# Interface edits in a minibinder against a HEAT repeat protein

Target, a HEAT repeat domain-containing protein from an Anaerolineae bacterium (possibly a single domain): MPQATMNKDIHALMIDLDDKDIKVRQRARQTLTAIGPPAVPQLINALYDPRDQIRWQSALILGHIGDGAAAPALVKILEDEALEVRWRAAESLAELECQALVPLLRALIHHPESPWLREGAHHALRILIIKSDLGELIKPILKAFDAIEPTITIPIAAATALQKLNQRDAQNVKY

Starting minibinder, 77 residues: SEAIDRLRAAQFAALKIFLTFEEIVGGGEEPPLEDAEEIARKIRAVIANPYITPVDRRGFERNLAPVEAEIAKQRAQ

Backbone model:
Amino acid sequence: MPQATMNKDIHALMIDLDDKDIKVRQRARQTLTAIGPPAVPQLINALYDPRDQIRWQSALILGHIGDGAAAPALVKILEDEALEVRWRAAESLAELECQALVPLLRALIHHPESPWLREGAHHALRILIIKSDLGELIKPILKAFDAIEPTITIPIAAATALQKLNQRDAQNVKY
Amino acid sequence: SEAIDRLRAAQFAALKIFLTFEEIVGGGEEPPLEDAEEIARKIRAVIANPYITPVDRRGFERNLAPVEAEIAKQRAQ
């Protein structure tokens, strides 16, 4: 019962993101952020809404909530046709901090030909290196963006970083 | 590719200041008139850029409308 009432409240707030009145839109964003993780599933679904103003606001709110469950979906919309959506997704991935890193690395490995993904991932990683203690993992990737053939060097650097993360986890988890 | 890079930088700058504008107005406050006018100028420059895609132009036109409404409101006071 409280969960069903919560879902109705979230749905109504999602409608308000398209309101003509800026105050209504801003209140909806603040309220969805304050609800937090219970809003994440509906916000992830809204990342695929045909209206770009719903997609970019959903990306913004997901970053503010900070739940890493959104990271894979935010990485996918780094290839959105609307620049505002791509930009908000990149900044929101940076707000997810370490939770964004594996999904970003996988995308850079599997889609080396995507200029929009490279642009958005570059932006997110430049913020992440400042906001986290992951500098040793991120610095080689950022250098790969500046190389002569970034479509080749970036996926190699991303795969190396992912391998280092897996080695860290294996050393820390057991034993 | 320099022209496209300059457009992207201008779009990013305009989006950042527009979000700040929304937070001020959405909170029931008035931004300084000169700040709202600067926001409108930045958005208009982005809209007028020959390299902008139709999708992105429509998005900035949507953002411009409440800024212009706020300017008009303050000038009428």

The binder met the target through its first and third helices. At one end of the site, target Ile22 offered a hydrophobic surface beside the basic Arg25 and Arg29. At the other, target Leu83 and Trp87 lay among the charged Glu84, Arg86, Arg88 and Glu119. Binder helix 1 spanned both patches, while helix 3 reached target Asp52, Gln53 and the stretch from Glu81 to Leu83.

All structures and binding outcomes described here were computational predictions, and none was measured. Each design was made from, and compared with, the best sequence up to that point, called the baseline.

## Helix 3 and the neighbouring hydrophobic patches

Design 1 carried D56L in helix 3, where binder Asp56 had rested against target Leu83 and hydrogen-bonded to its backbone. The edit was predicted to destabilize the complex greatly, and no reliable binding arrangement emerged. A leucine side chain cannot form that hydrogen bond, and its extra hydrophobic surface was apparently no substitute.

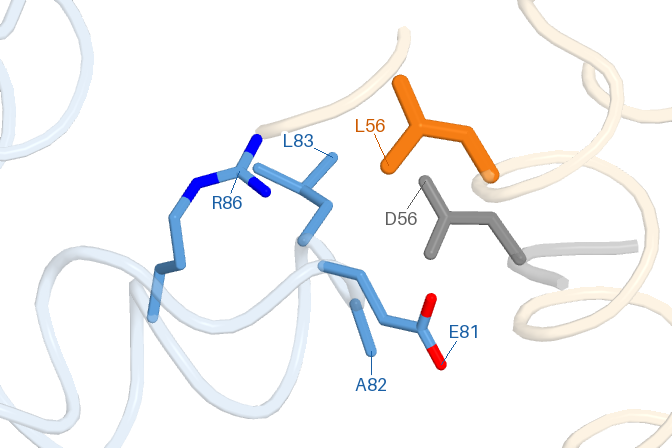
The D56L edit near target Glu81, Ala82, Leu83 and Arg86, with the old side chain in gray, the new one in orange and target residues in blue. Dashes in these pictures mark polar contacts in a single prediction; the text counts only contacts that most of the models share.

In design 2, N63S shortened a helix 3 asparagine that had only grazed target Glu84. A large destabilization was predicted. The binder could not be placed with confidence, and the faint original contact did not explain so large an effect.

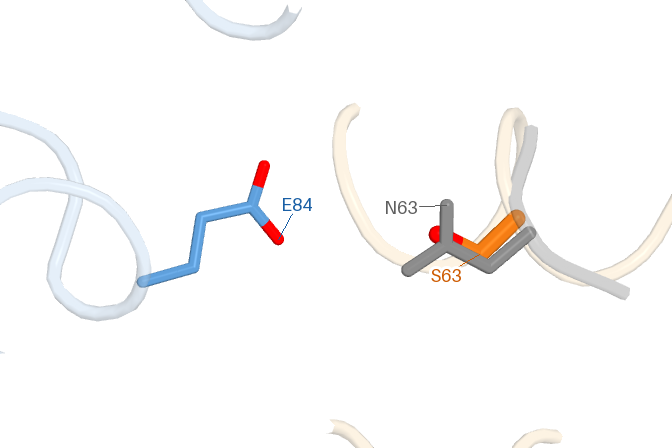
The N63S edit beside target Glu84.

Design 3 combined F12M, F21A and G59Y. In helix 1, Phe12 had lain against target Trp87 and Phe21 against target Ile22, while Gly59 in helix 3 had scarcely reached target Asp52. Together the edits were predicted to destabilize the complex severely, leaving its geometry uncertain. Lost hydrophobic packing or crowding by the tyrosine could have contributed, but the effects were not separable.

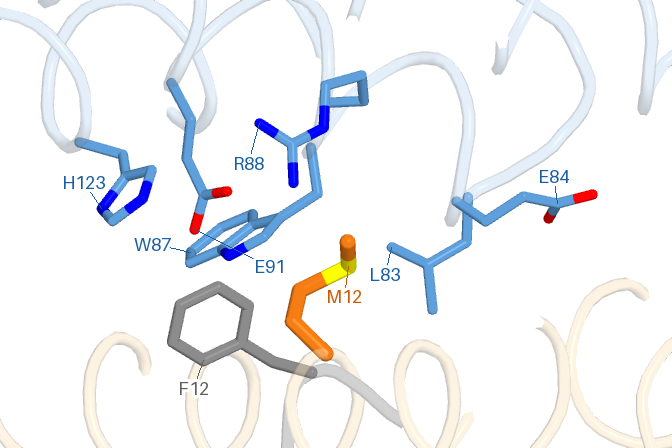
The F12M edit with target Leu83, Glu84, Trp87 and Arg88.

## Helix 1 along the site

Design 4 introduced R8Y. Binder Arg8 had touched target Leu83 and formed a salt bridge with Glu119, while sitting near the similarly charged Arg86. Predicted stability was essentially unchanged, and the starting sequence remained the baseline. Tyrosine kept only the Leu83 contact, suggesting that the salt bridge mattered little or that relief from repulsion offset its loss.

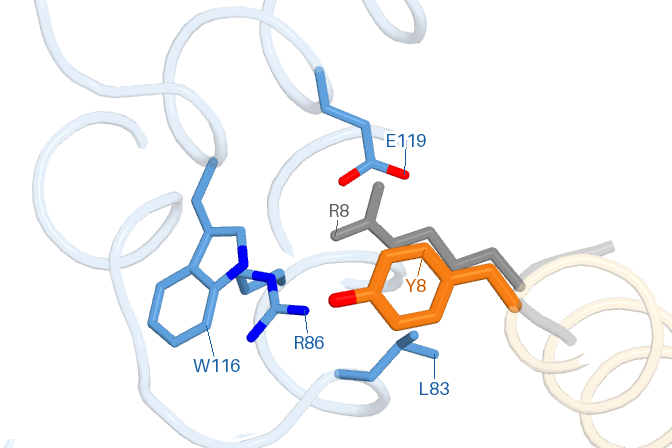
The R8Y edit among target Leu83, Arg86, Trp116 and Glu119.

L15W, E22R and V25T made up design 5. Binder Leu15 had contacted target Glu84 and made a backbone hydrogen bond with Arg88. Binder Glu22 and Val25 had both leaned on target Ile22, with the glutamate also pairing with Arg25 and Arg29. The combination was predicted to be strongly destabilizing and gave no dependable pose. An arginine facing the target's arginines was a plausible cause, although the bulk of tryptophan or the polarity of threonine may also have mattered.

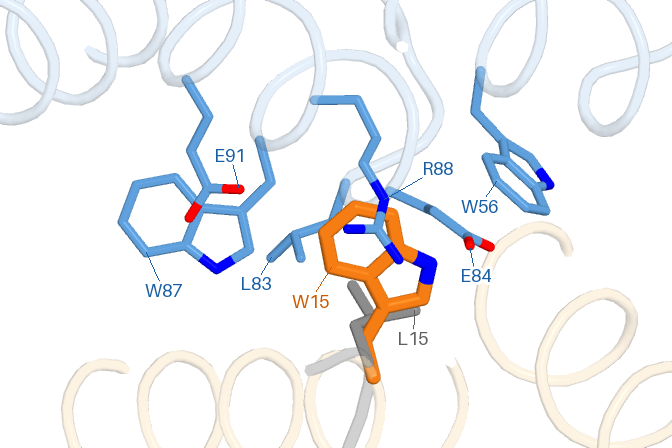
The L15W edit overlaid on the baseline pose, near target Trp56, Glu84, Trp87 and Arg88.

Design 6 contained Q11M, F12V and E22W. Binder Gln11 had met target Leu83, binder Phe12 had met target Trp87, and binder Glu22 had bridged to target Arg25 and Arg29 beside Ile22. These edits were predicted to destabilize the complex markedly, and the new contacts could not be assigned. As in design 5, the acid facing the basic patch was gone, a likely cost that was again confounded with other changes.

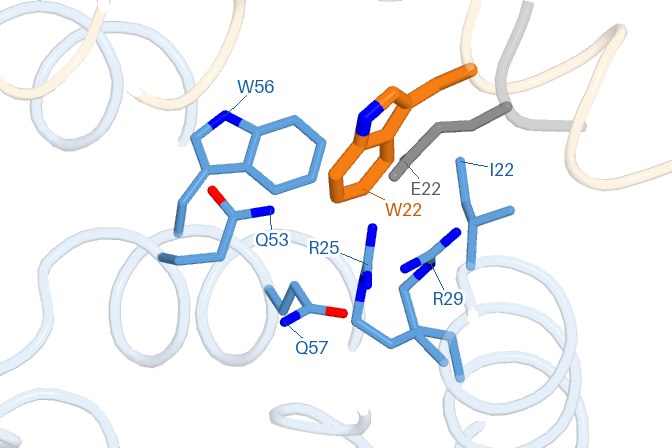
The E22W edit with target Ile22, Arg25, Arg29 and Trp56.

## Helix 3 and the target's polar groups

Design 7 made the edit D56H, replacing the aspartate that bonded to the backbone of target Leu83. The prediction was a large destabilization, with no trustworthy placement of the binder. Histidine can form hydrogen bonds but is larger than aspartate and lacks its negative charge. Taken with D56L, this suggested that the position needed a compact carboxylate.

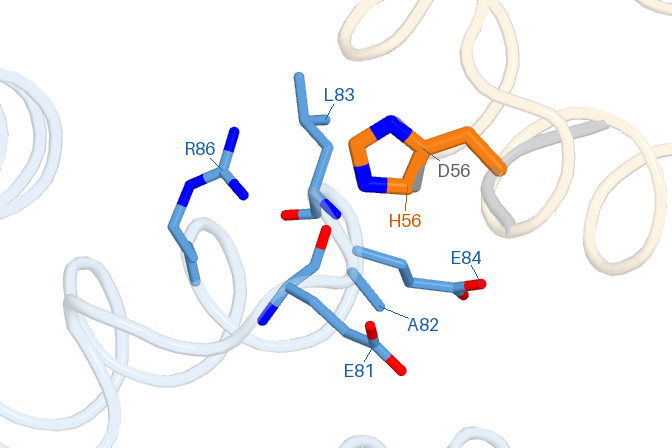
The D56H edit overlaid on the baseline pose, beside target Glu81, Ala82, Leu83 and Glu84.

In design 8, R62D reversed the charge of binder Arg62, which had formed a salt bridge with target Asp52 and lain along Gln53. The edit was predicted to destabilize the complex sharply. No convincing pose was obtained, probably because a short acid replaced attraction to Asp52 with repulsion.

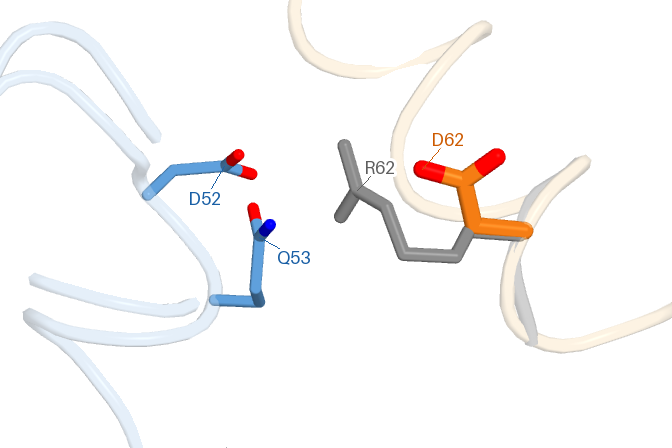
The R62D edit overlaid on the baseline pose, with target Asp52 and Gln53.

Design 9 introduced P66D at a helix 3 proline that had made no consistent contact with the target. It was predicted to stabilize the complex and became the baseline. Binder Asp66 formed a salt bridge with target Arg25, which apparently outweighed a new like-charge approach between binder Lys73 and target Lys23. Removing a proline may also have favored a regular helix.

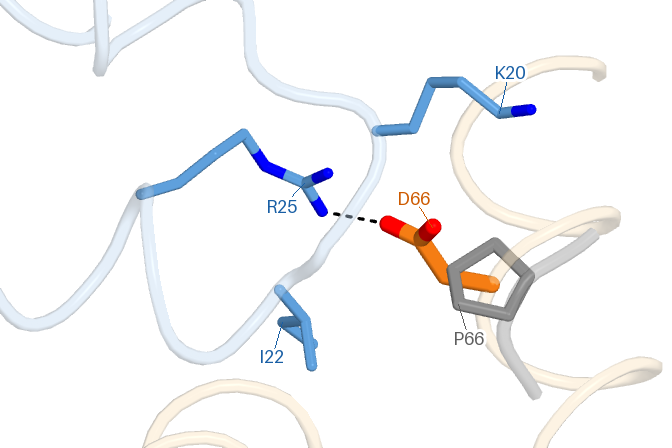
The P66D edit near target Lys20, Ile22 and Arg25.

## Charged positions at both ends of the site

Design 10 brought together R8E, L15I and L19D in helix 1. In the baseline, binder Arg8 had paired with target Glu119 near Arg86, while binder Leu15 and Leu19 had rested on target Glu84 and Arg88, respectively. The set was predicted to stabilize the complex, and all three edits were carried forward.

Binder Asp19 now formed a salt bridge with target Arg88, Ile15 kept the contact with target Glu84, and Glu8 lay against target Leu83. Binder Glu22 also gained packing and a backbone hydrogen bond with target Gln26. The new salt bridge was a plausible contributor, though no edit was isolated. The gain came despite Glu8 lying near target Glu119 and Asp19 near target Glu84.

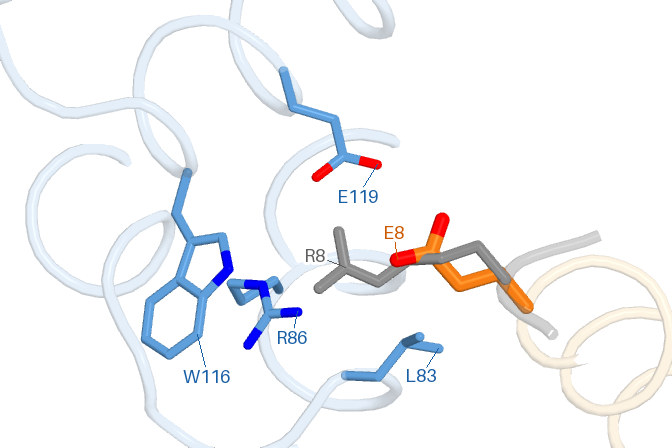
The R8E edit among target Leu83, Arg86, Trp116 and Glu119.

Design 11 carried E22A, E23Y and G26S in helix 1. Binder Glu22 had engaged target Ile22, Arg25, Gln26 and Arg29. Binder Glu23 had only brushed target Gln26, and binder Gly26 had skimmed target Ile22, Lys23 and Gln26. The edits were predicted to destabilize the complex.

Ala22 retained only the contact with target Ile22, Tyr23 found no lasting partner, and Ser26 touched target Gln26. Binder Val25 lost its contact with target Ile22, while binder Val55 gained one with target Asp52. Loss of the Glu22 salt bridges seemed the likeliest cause, although E22A was not tested alone.

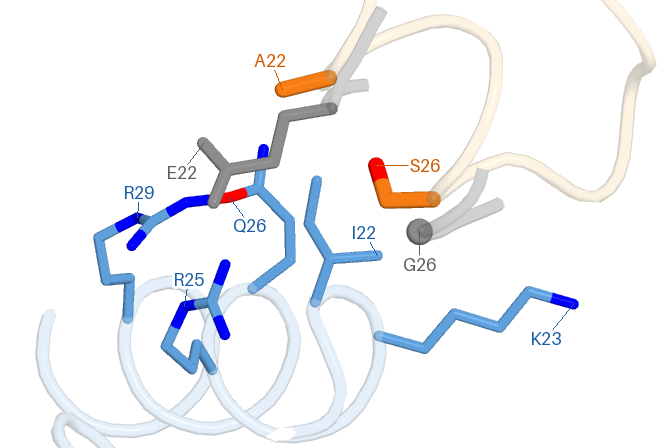
The E22A and G26S edits with target Ile22, Lys23, Arg25, Gln26 and Arg29.

E8Y, R62K and D66E were combined in design 12. Binder Glu8 had touched target Leu83 near Glu119, binder Arg62 had paired with target Asp52 and hydrogen-bonded to Gln53, and binder Asp66 had contacted target Ile22 and Arg25. A severe destabilization was predicted, with no reliable model of the interface. Tyrosine had been tolerated at position 8 in an earlier background, so the altered shape or reach at positions 62 and 66 may have been responsible, even with their charges preserved.

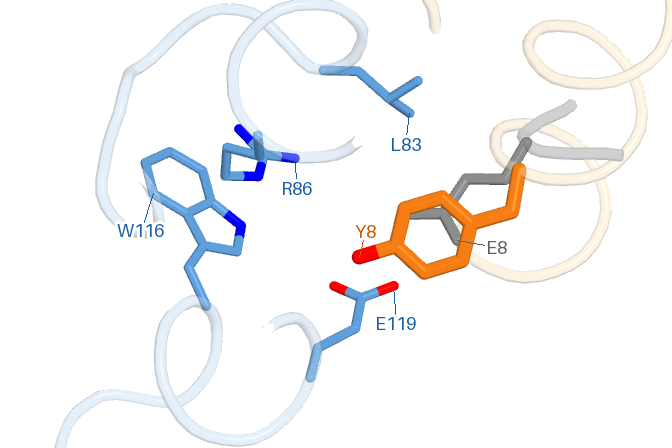
The E8Y edit overlaid on the baseline pose, near target Leu83, Arg86, Trp116 and Glu119.

## The face and edge of helix 1

In design 13, E23Q neutralized a binder glutamate in marginal contact with target Gln26. The edit was predicted to leave the complex about as stable as before and was not retained. Glutamine made the same glancing contact, consistent with a peripheral position where charge mattered little.

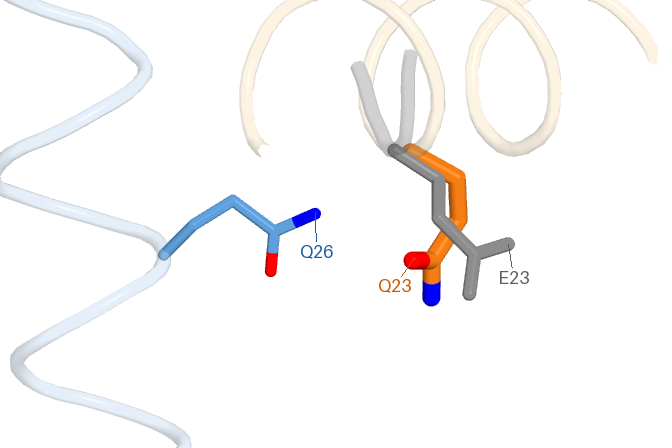
The E23Q edit beside target Gln26.

Design 14 introduced F12I where the binder's phenylalanine had pressed against target Leu83 and Trp87. This change was predicted to stabilize the complex and entered the baseline. Ile12 kept the Trp87 contact, and binder Val55 gained one with target Asp52. The smaller branched side chain may have let the helices settle more favorably. Methionine and valine had appeared here only alongside other edits, so their own effects remained unknown.

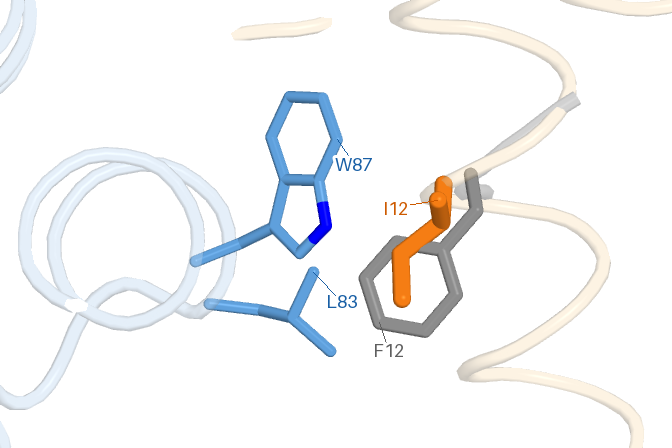
The F12I edit with target Leu83 and Trp87.

Design 15 carried D19N, removing the charge from a binder aspartate that had paired with target Arg88 while lying near Glu84. The edit was predicted to destabilize the complex. Asn19 made a hydrogen bond to Arg88 in place of the salt bridge, and binder Val55 lost contact with target Asp52. The attraction to Arg88 therefore seemed to be worth more than relief from the neighbouring acid.

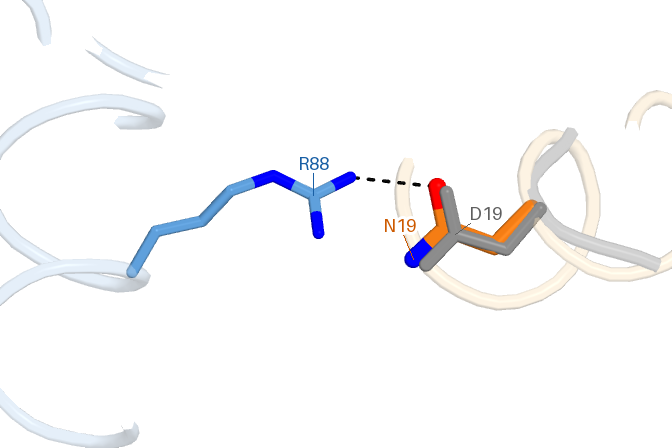
The D19N edit beside target Arg88.

In design 16, V25Y enlarged a binder valine that had rested on target Ile22. The complex was predicted to be destabilized. Tyr25 reached both Ile22 and Lys23 of the target, but binder Val55 no longer touched target Asp52, and binder Asp19 was no longer close to target Glu84. These distant changes suggested that the ring had shifted the binder's seating.

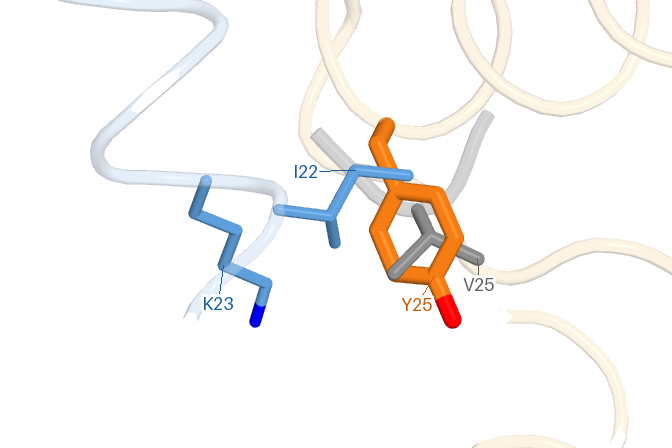
The V25Y edit with target Ile22 and Lys23.

## The interface as a whole

Design 14 was the best overall, carrying R8E, F12I, L15I, L19D and P66D. Together these edits were predicted to stabilize the complex greatly relative to the start, and the interface was modelled with confidence.

Final minibinder: SEAIDRLEAAQIAAIKIFDTFEEIVGGGEEPPLEDAEEIARKIRAVIANPYITPVDRRGFERNLADVEAEIAKQRAQ

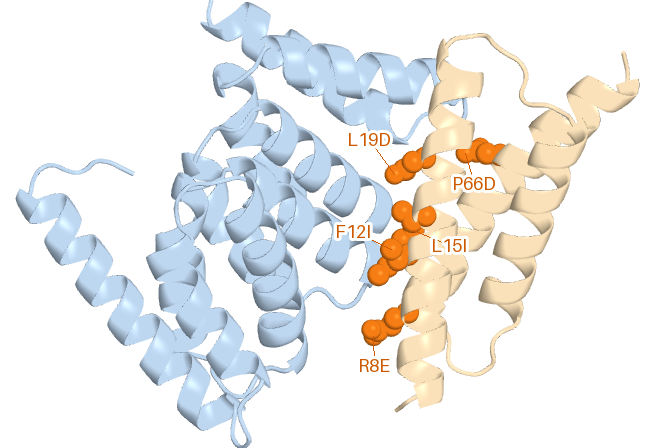
The final complex, with the target in pale blue, the binder in pale orange and the side chains that differ from the start as orange spheres.

The predictions favored acids facing the target's arginines: binder Asp66 at Arg25, Asp19 at Arg88 and, on evidence from combined edits only, Glu22 at Arg25 and Arg29. They also favored keeping binder Asp56 at the backbone of target Leu83, binder Arg62 at target Asp52 and Gln53, and binder Asn63, whose role was unexplained.

For packing, compact branched residues were preferred to the aromatics compared with them at binder positions 12 and 25. In the favored arrangement, binder Ile12, Ile15 and Lys16 covered target Trp87, binder Gln11 met target Leu83, binder Phe21 and Val25 met target Ile22, and binder Val55 lay against target Asp52, Glu81 and Ala82. Binder positions 8 and 23 allowed some variation. The predictions argued against replacing Asp56 with leucine or histidine, shortening Asn63 to serine, adding a bulky ring at position 25, or removing or reversing the complementary charges at positions 19, 22, 62 and 66.